# A nanobody against a Planctomycetia DUF559 protein

The target was a DUF559 domain-containing protein from Planctomycetia. The site spanned a strand and neighbouring helices and loops, with hydrophobic side chains lying among acidic and basic ones.

Target sequence: MSTDQNPDALGHARQLRRNLTFPERLLWSRLRDRRLSGQKFVRQAPIGPFIVDFLCRQHSLVIELDGASHDNRGRRDMARQRQLEASGFRVIRFSNDDVLREMDTVLEAILKAVDGATA

Starting nanobody (VHH): QVQLQESGGGLVMTGGSLRLSCAVSGRTSSVGAMAWFRQAPGKEREFVSGMNWRDGSTYSADSVKDRFTISRDKTKNTVYLQMNSLKPEDTAVYYCAASRLSSIYTGTTPGFYNYWGQGTQVTVSS

Here is the predicted structure of the unmutated complex.
């Protein structure tokens, strides 16, 4: 359950939710229902003007998969990430290929970010 | 599984240039990203520059982005760091690192990287 969003924002995000890409579905299958070390993740969560791919609100952790945009992806992604970081979130990004080929390594990186251990 | 060996360090005067190399061997097909880190005496290891191994895109720390360039030679499985306009503050042990993951934006922390070289000393004198 998200404690940082009002019910209208959560309901609005669900109304805007689109079909997940295959890599998004794969990662979600590992994050949902507290499957990763008991951590609560939500998908397609609103943060200000953005809908982020995955969010762990307790640790202010945003997870983004590359593949949601085309042309100018790198530049737009950096501007989006800077704005999220300015709002107090940590943003980690994975390629779709990372999820497809290296899921265990992706999950390990997420756990390291959740633990808040040294950089 | 993946071994990394840095070379090219040494002593150079302020304003000079140096090119570091990192030879990658072993299971090189599992490499998704490569990066250079550095560690000055008494300081924590810090990100310098990184490369997505699959598409070649790069990202460098703001403190070096106008002076250092990461590049590679695909045929030799070698990554380079060209360092220009060197300053005494660039003095450090420089480490090559590799990750199975390809995203370099999250790869600015040491924990993102699975494999590390032994380091090469760069000393910039006045």
């Amino acid at each position: 359950m998200s404690t940082d969003q009002n019910p209208d924002a959560l309901g609005h995000a669900r109304q805007l939710r689109r079909n997940l890409t295959f890599p998004e579905r794969l990662l979600w299958s590992r994050l949902r229902d507290r499957r990763l070390s008991g951590q609560k993740f939500v998908r397609q969560a609103p943060i200000g003007p953005f809908i982020v791919d995955f969010l762990c609100r307790q640790h202010s952790l945003v997870i983004e998969l590359d593949g949601a945009s085309h042309d100018n992806r790198g530049r737009r992604d950096m501007a989006r990430q800077r704005q999220l970081e300015a709002s107090g979130f940590r943003v980690i990004r994975f390629s779709n290929d990372d999820v497809l080929r290296e899921m265990d390594t992706v999950l390990e990186a997420i756990l390291k970010a959740v633990d808040g251990a040294t950089a | 599984q993946v071994q990394l060996q840095e070379s090219g360090g040494g002593l150079v005067m302020t304003g000079g240039s140096l090119r570091l190399s990192c030879a990658v061997s072993g299971r090189t097909s599992s490499v998704g990203a490569m990066a250079w880190f550095r560690q000055a005496p008494g300081k924590e290891r810090e990100f310098v520059s990184g490369m997505n191994w699959r598409d070649g895109s790069t990202y460098s720390a703001d403190s070096v982005k106008d002076r250092f360039t990461i590049s590679r030679d695909k045929t030799k499985n070698t990554v380079y760091l060209q360092m220009n306009s060197l300053k005494p503050e660039d003095t450090a042990v420089y480490y090559c690192a590799a990750s199975r993951l390809s995203s370099i934006y999250t790869g600015t922390t040491p924990g993102f990287y699975n494999y590390w070289g032994q380091g090469t000393q760069v000393t910039v004198s006045s």

All structures and changes in binding were computed, and none was checked by experiment. Each trial was made on, and compared with, the best design so far, called the reference. Numbering is sequential along each chain and follows no antibody scheme.

## Trial 1: N52R

N52R, in CDR2, seemed not to matter for predicted binding. Asn52 had no lasting contact with the target, and arginine only grazed the target's Ser95. Nearby, the binder's Arg54 lost its salt bridge to target Asp98, at no evident net cost. The starting design remained the reference.

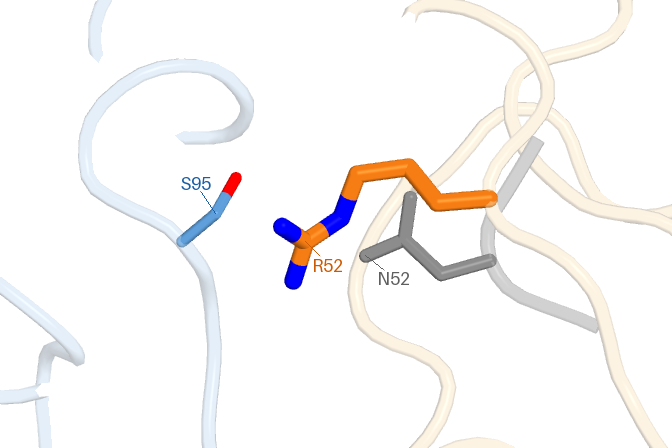
N52R beside target Ser95, with the old side chain gray, the new one orange and the target's residues blue. Only one of the repeated predictions is pictured each time, with dashes for its possible hydrogen bonds; some don't hold up in repeat predictions, and the text doesn't count them.

## Trial 2: G107D

G107D, in CDR3, improved predicted affinity over the reference and was carried forward. Glycine had made no stable contact, whereas aspartate formed a salt bridge with Arg90 on the target's strand. The binder's Thr109 also gained a hydrogen bond to that arginine.

Binder Ser103 switched its hydrogen bond from the backbone of target Arg93 to that of Ser95, while binder Tyr105 and Thr106 lost some packing against the strand. The new charge pair probably outweighed those losses.

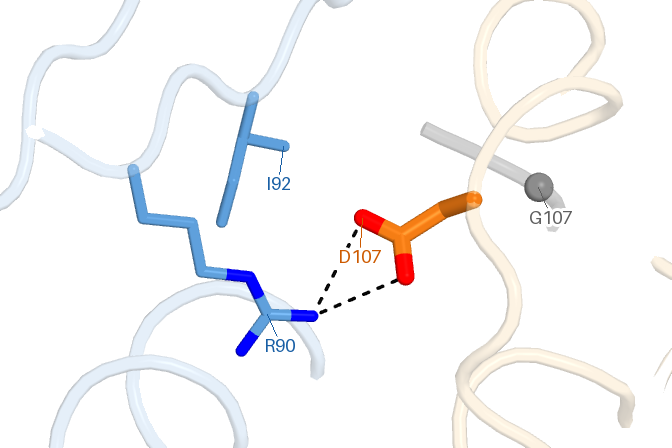
G107D with target Arg90 and Ile92.

## Trial 3: S29D and L101N

S29D in CDR1 and L101N in CDR3 together brought a large decrease in predicted binding. Ser29 had made no steady contact, but Leu101 had rested against target Phe94, Asp98, Thr105 and Val106. The variant could not be placed reliably. A polar amide on that partly hydrophobic patch was the likelier culprit, although the mutations were not separated.

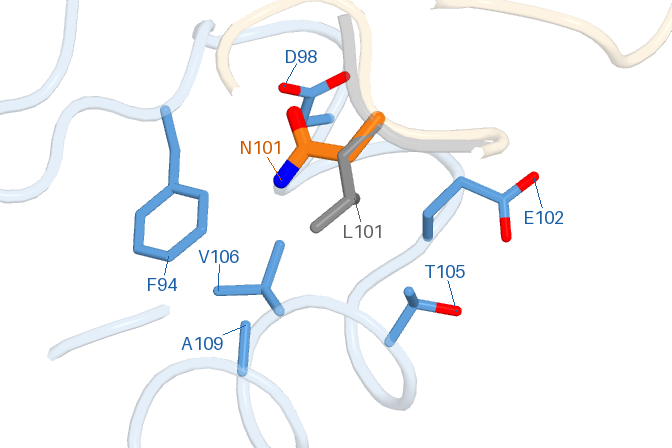
L101N laid onto the earlier design's pose, with target Phe94, Asp98, Thr105 and Val106.

## Trial 4: F112I

Once F112I was introduced into CDR3, the nanobody became a tighter binder in the prediction, and the new reference. Phenylalanine had lain against target Ile92 and Ala109, of which isoleucine kept only Ile92.

Elsewhere, binder Ile104 gained a backbone-to-backbone hydrogen bond with target Arg93, and binder Thr106 gained packing with target Met78 and a hydrogen bond to Gln81. Binder Ser102 and Ser103 lost hydrogen bonds to target Asp98. The smaller side chain may have let the loop settle better along the strand.

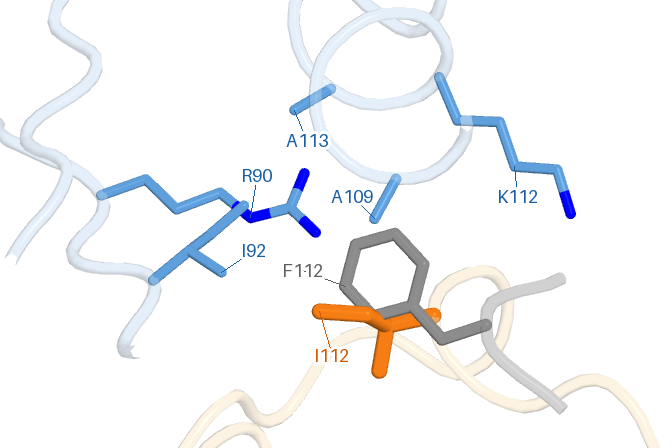
F112I with target Arg90, Ile92 and Ala109.

## Trial 5: D107I

Under D107I, the modelled interaction was strongly disfavoured. The mutation removed the CDR3 carboxylate that had paired with target Arg90, and no trustworthy pose emerged. A branched hydrocarbon presumably had little to offer that charged partner.

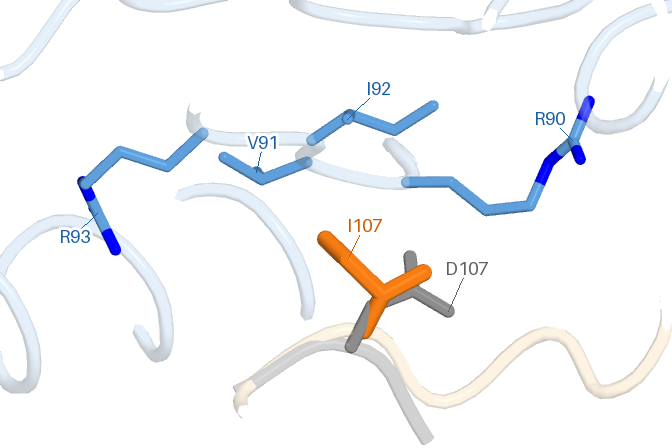
D107I with target Arg90, Val91, Ile92 and Arg93.

## Trial 6: L101Y

With L101Y, the nanobody was expected to bind far less tightly. Leucine had fitted between Phe94 on the target's strand and the helical residues Asp98, Thr105 and Val106. Tyrosine's longer, hydroxyl-tipped ring may not have suited that space, though there was no dependable pose to confirm a clash.

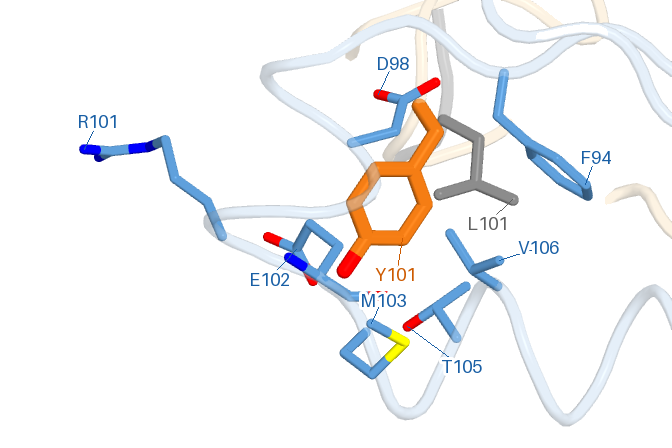
L101Y laid onto the earlier design's pose, with target Phe94, Asp98, Thr105 and Val106.

## Trial 7: S102V

S102V, in CDR3, seemed to hurt predicted binding badly. Serine had hydrogen-bonded to target Ser95 through its hydroxyl and to target Asp98 through its backbone. The variant found no convincing placement, plausibly because valine removed the hydroxyl and added bulk at a polar spot.

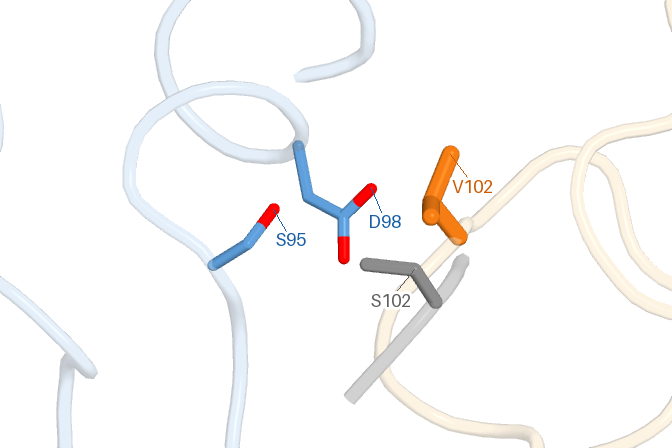
S102V with target Ser95 and Asp98.

## Trial 8: S103G and T109V

S103G and T109V, both in CDR3, improved computed affinity over the reference, and both were kept. Ser103 had lain along target Arg93, Phe94 and Ser95, hydrogen-bonding to target Asp66 and the Ser95 backbone. Glycine traded these contacts for a backbone hydrogen bond to target Asp98, and binder Ser102 regained its side-chain bond to that aspartate. Val109 leaned on target Arg90, as threonine had.

A more flexible loop may have approached Asp98 better, but neither mutation could be credited alone.

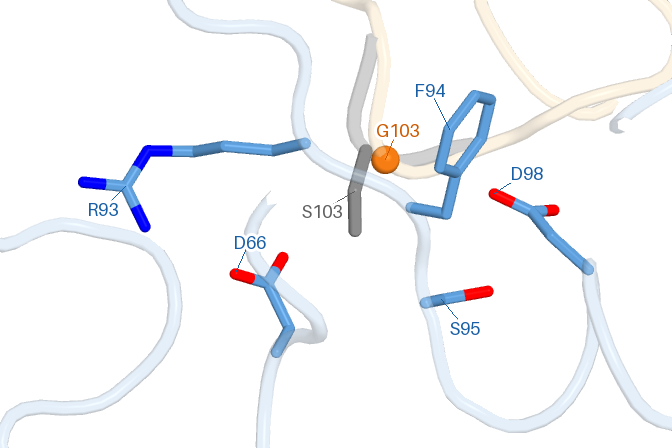
S103G with target Asp66, Arg93, Phe94, Ser95 and Asp98.

## Trial 9: D107P

The predicted change in binding for D107P was a large decrease. The salt bridge to target Arg90 disappeared, and proline made no lasting contact in its place. Binder Tyr59, Ile104 and Thr106 lost packing with target Arg82, Phe94 and Met78, respectively. New packing against target Arg93 and Gln81 evidently did not compensate. Besides removing the charge, proline may have distorted CDR3.

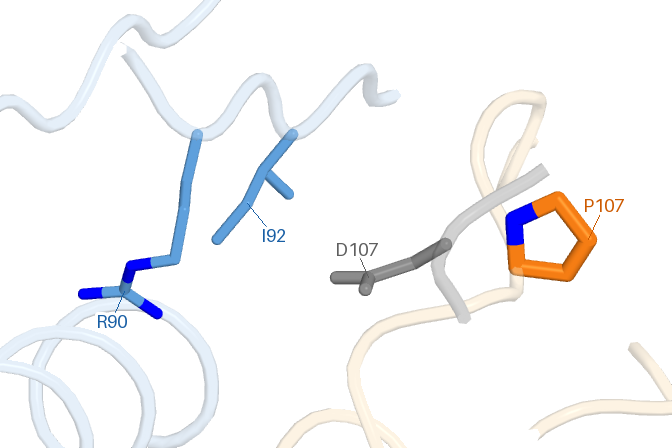
D107P with target Arg90 and Ile92.

## Trial 10: L101E

Once L101E was introduced, the nanobody became a much weaker binder in the model. Leucine had been nestled among target Phe94, Asp98, Glu102, Thr105 and Val106, and glutamate gave no reliable pose. It was probably mismatched twice over, bringing charge to a hydrophobic surface and an acid close to the target's own acids.

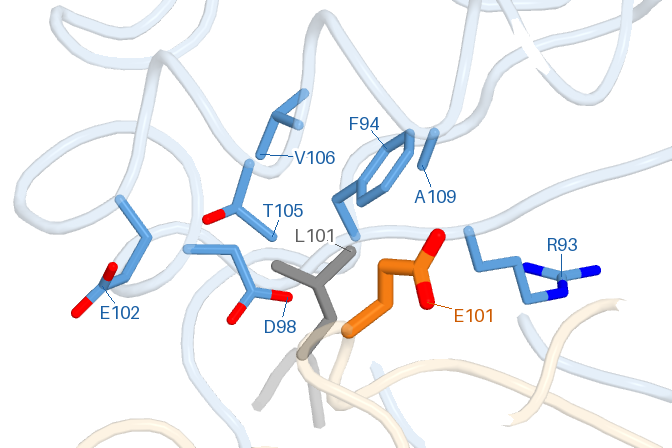
L101E with target Phe94, Asp98, Glu102 and Val106.

## Trial 11: N114S

Under N114S, the predicted interaction was essentially unaffected, and the reference stood. Asn114, late in CDR3, had only brushed target Lys112, and serine made no persistent contact. So marginal a touch apparently contributed little.

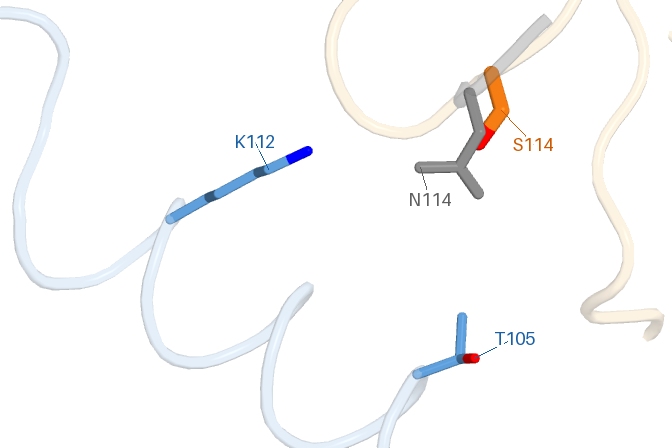
N114S with target Thr105 and Lys112.

## Trial 12: I104Y and T106Q

With I104Y and T106Q in CDR3, the nanobody was expected to bind much less tightly. Ile104 had paired with the backbone of target Arg93 and lain against Phe94, while binder Thr106 had engaged target Met78 and Gln81. The larger replacements may have crowded this stretch, but the pose was uncertain and the blame could not be divided.

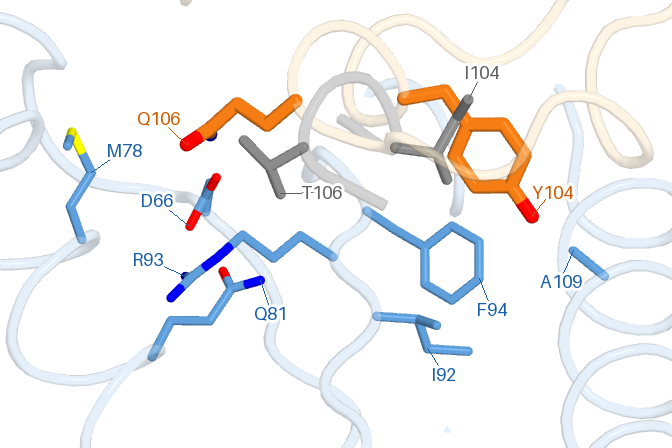
I104Y and T106Q with target Met78, Gln81, Arg93 and Phe94.

## Trial 13: D107Q

D107Q seemed to hurt predicted binding, though less severely than isoleucine or proline had there. Glutamine hydrogen-bonded to the backbone of target Val91 and rested against Ile92, and binder Arg54 gained a salt bridge to target Asp97. However, target Arg90 lost both its salt bridge and its packing with binder Val109. Polarity alone was apparently no substitute for the negative charge.

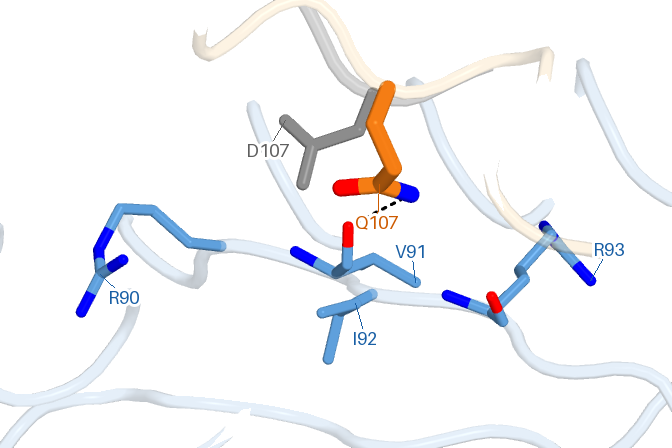
D107Q with target Arg90, Val91 and Ile92.

## Trial 14: D55E and I112G

D55E in CDR2 and I112G in CDR3 produced no real departure from the reference in predicted affinity and were not kept. Neither acid at position 55 engaged the target steadily. Ile112 had by now contacted target Ile92 and Ala109, whereas glycine only skimmed Arg90. Binder Ile104 shifted from target Phe94 to Ile92, and binder Tyr59 picked up target Gln81, perhaps offsetting the loss.

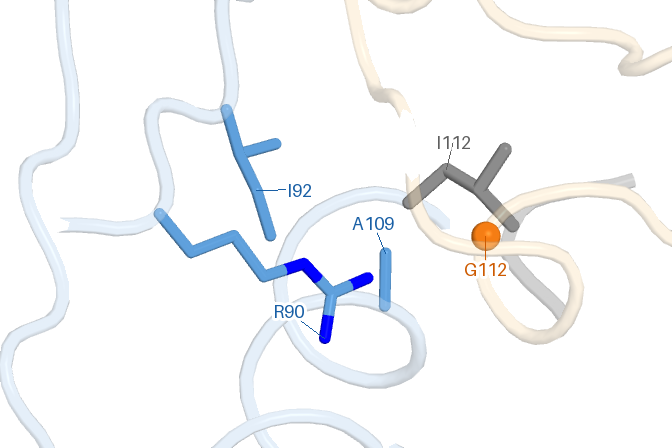
I112G with target Arg90, Ile92 and Ala109.

## Trial 15: S57F

For S57F, in CDR2, the computed change in binding was negligible, and the reference stayed. Serine had just reached target Arg76, while phenylalanine lay against target His70. The contacts did not explain why this added packing brought no benefit.

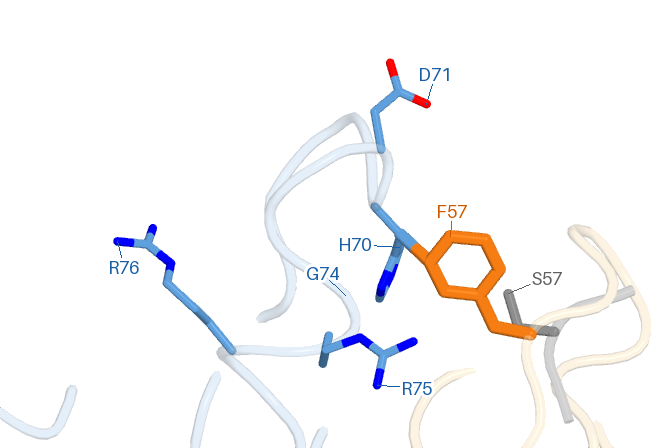
S57F with target His70 and Arg76.

## The final design and what the target wanted

The best design came from trial 8 and carried S103G, G107D, T109V and F112I. It was predicted to bind far better than the start, with a confidently modelled interface.

Final sequence: QVQLQESGGGLVMTGGSLRLSCAVSGRTSSVGAMAWFRQAPGKEREFVSGMNWRDGSTYSADSVKDRFTISRDKTKNTVYLQMNSLKPEDTAVYYCAASRLSGIYTDTVPGIYNYWGQGTQVTVSS

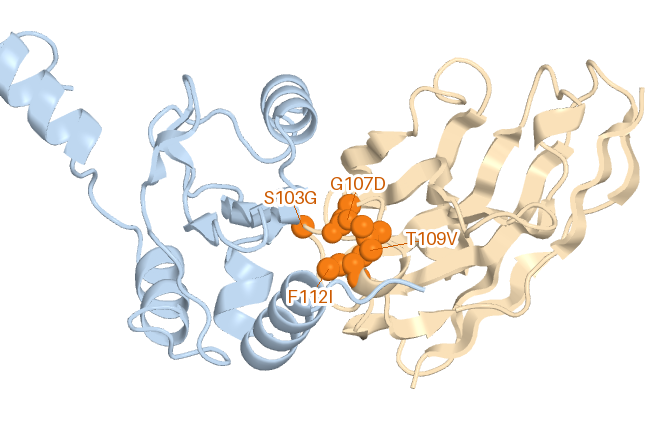
The whole final complex, with the target pale blue, the binder pale orange and side chains that differ from the start as orange spheres.

The predictions favoured an interface carried by CDR3. The clearest preferences were leucine at 101, on the patch around target Phe94 and Val106; a small hydroxyl side chain at 102, facing target Ser95 and Asp98; and aspartate at 107, paired with target Arg90. Binder Ile104 and Thr106 were best kept compact, and Gly103 and Val109 helped, though both conclusions rested on paired mutations. Position 112 preferred isoleucine to phenylalanine and seemed to need little bulk. Binder Tyr59 and framework Asp62 engaged target Arg82, and binder Arg100 paired with target Glu102, but these positions went untested.

The predictions argued against tyrosine, glutamate and probably asparagine at 101, valine at 102, enlarging 104 and 106 together, and giving up the charge at 107. Mutations at binder positions 52, 55, 57 and 114 offered no predicted gain.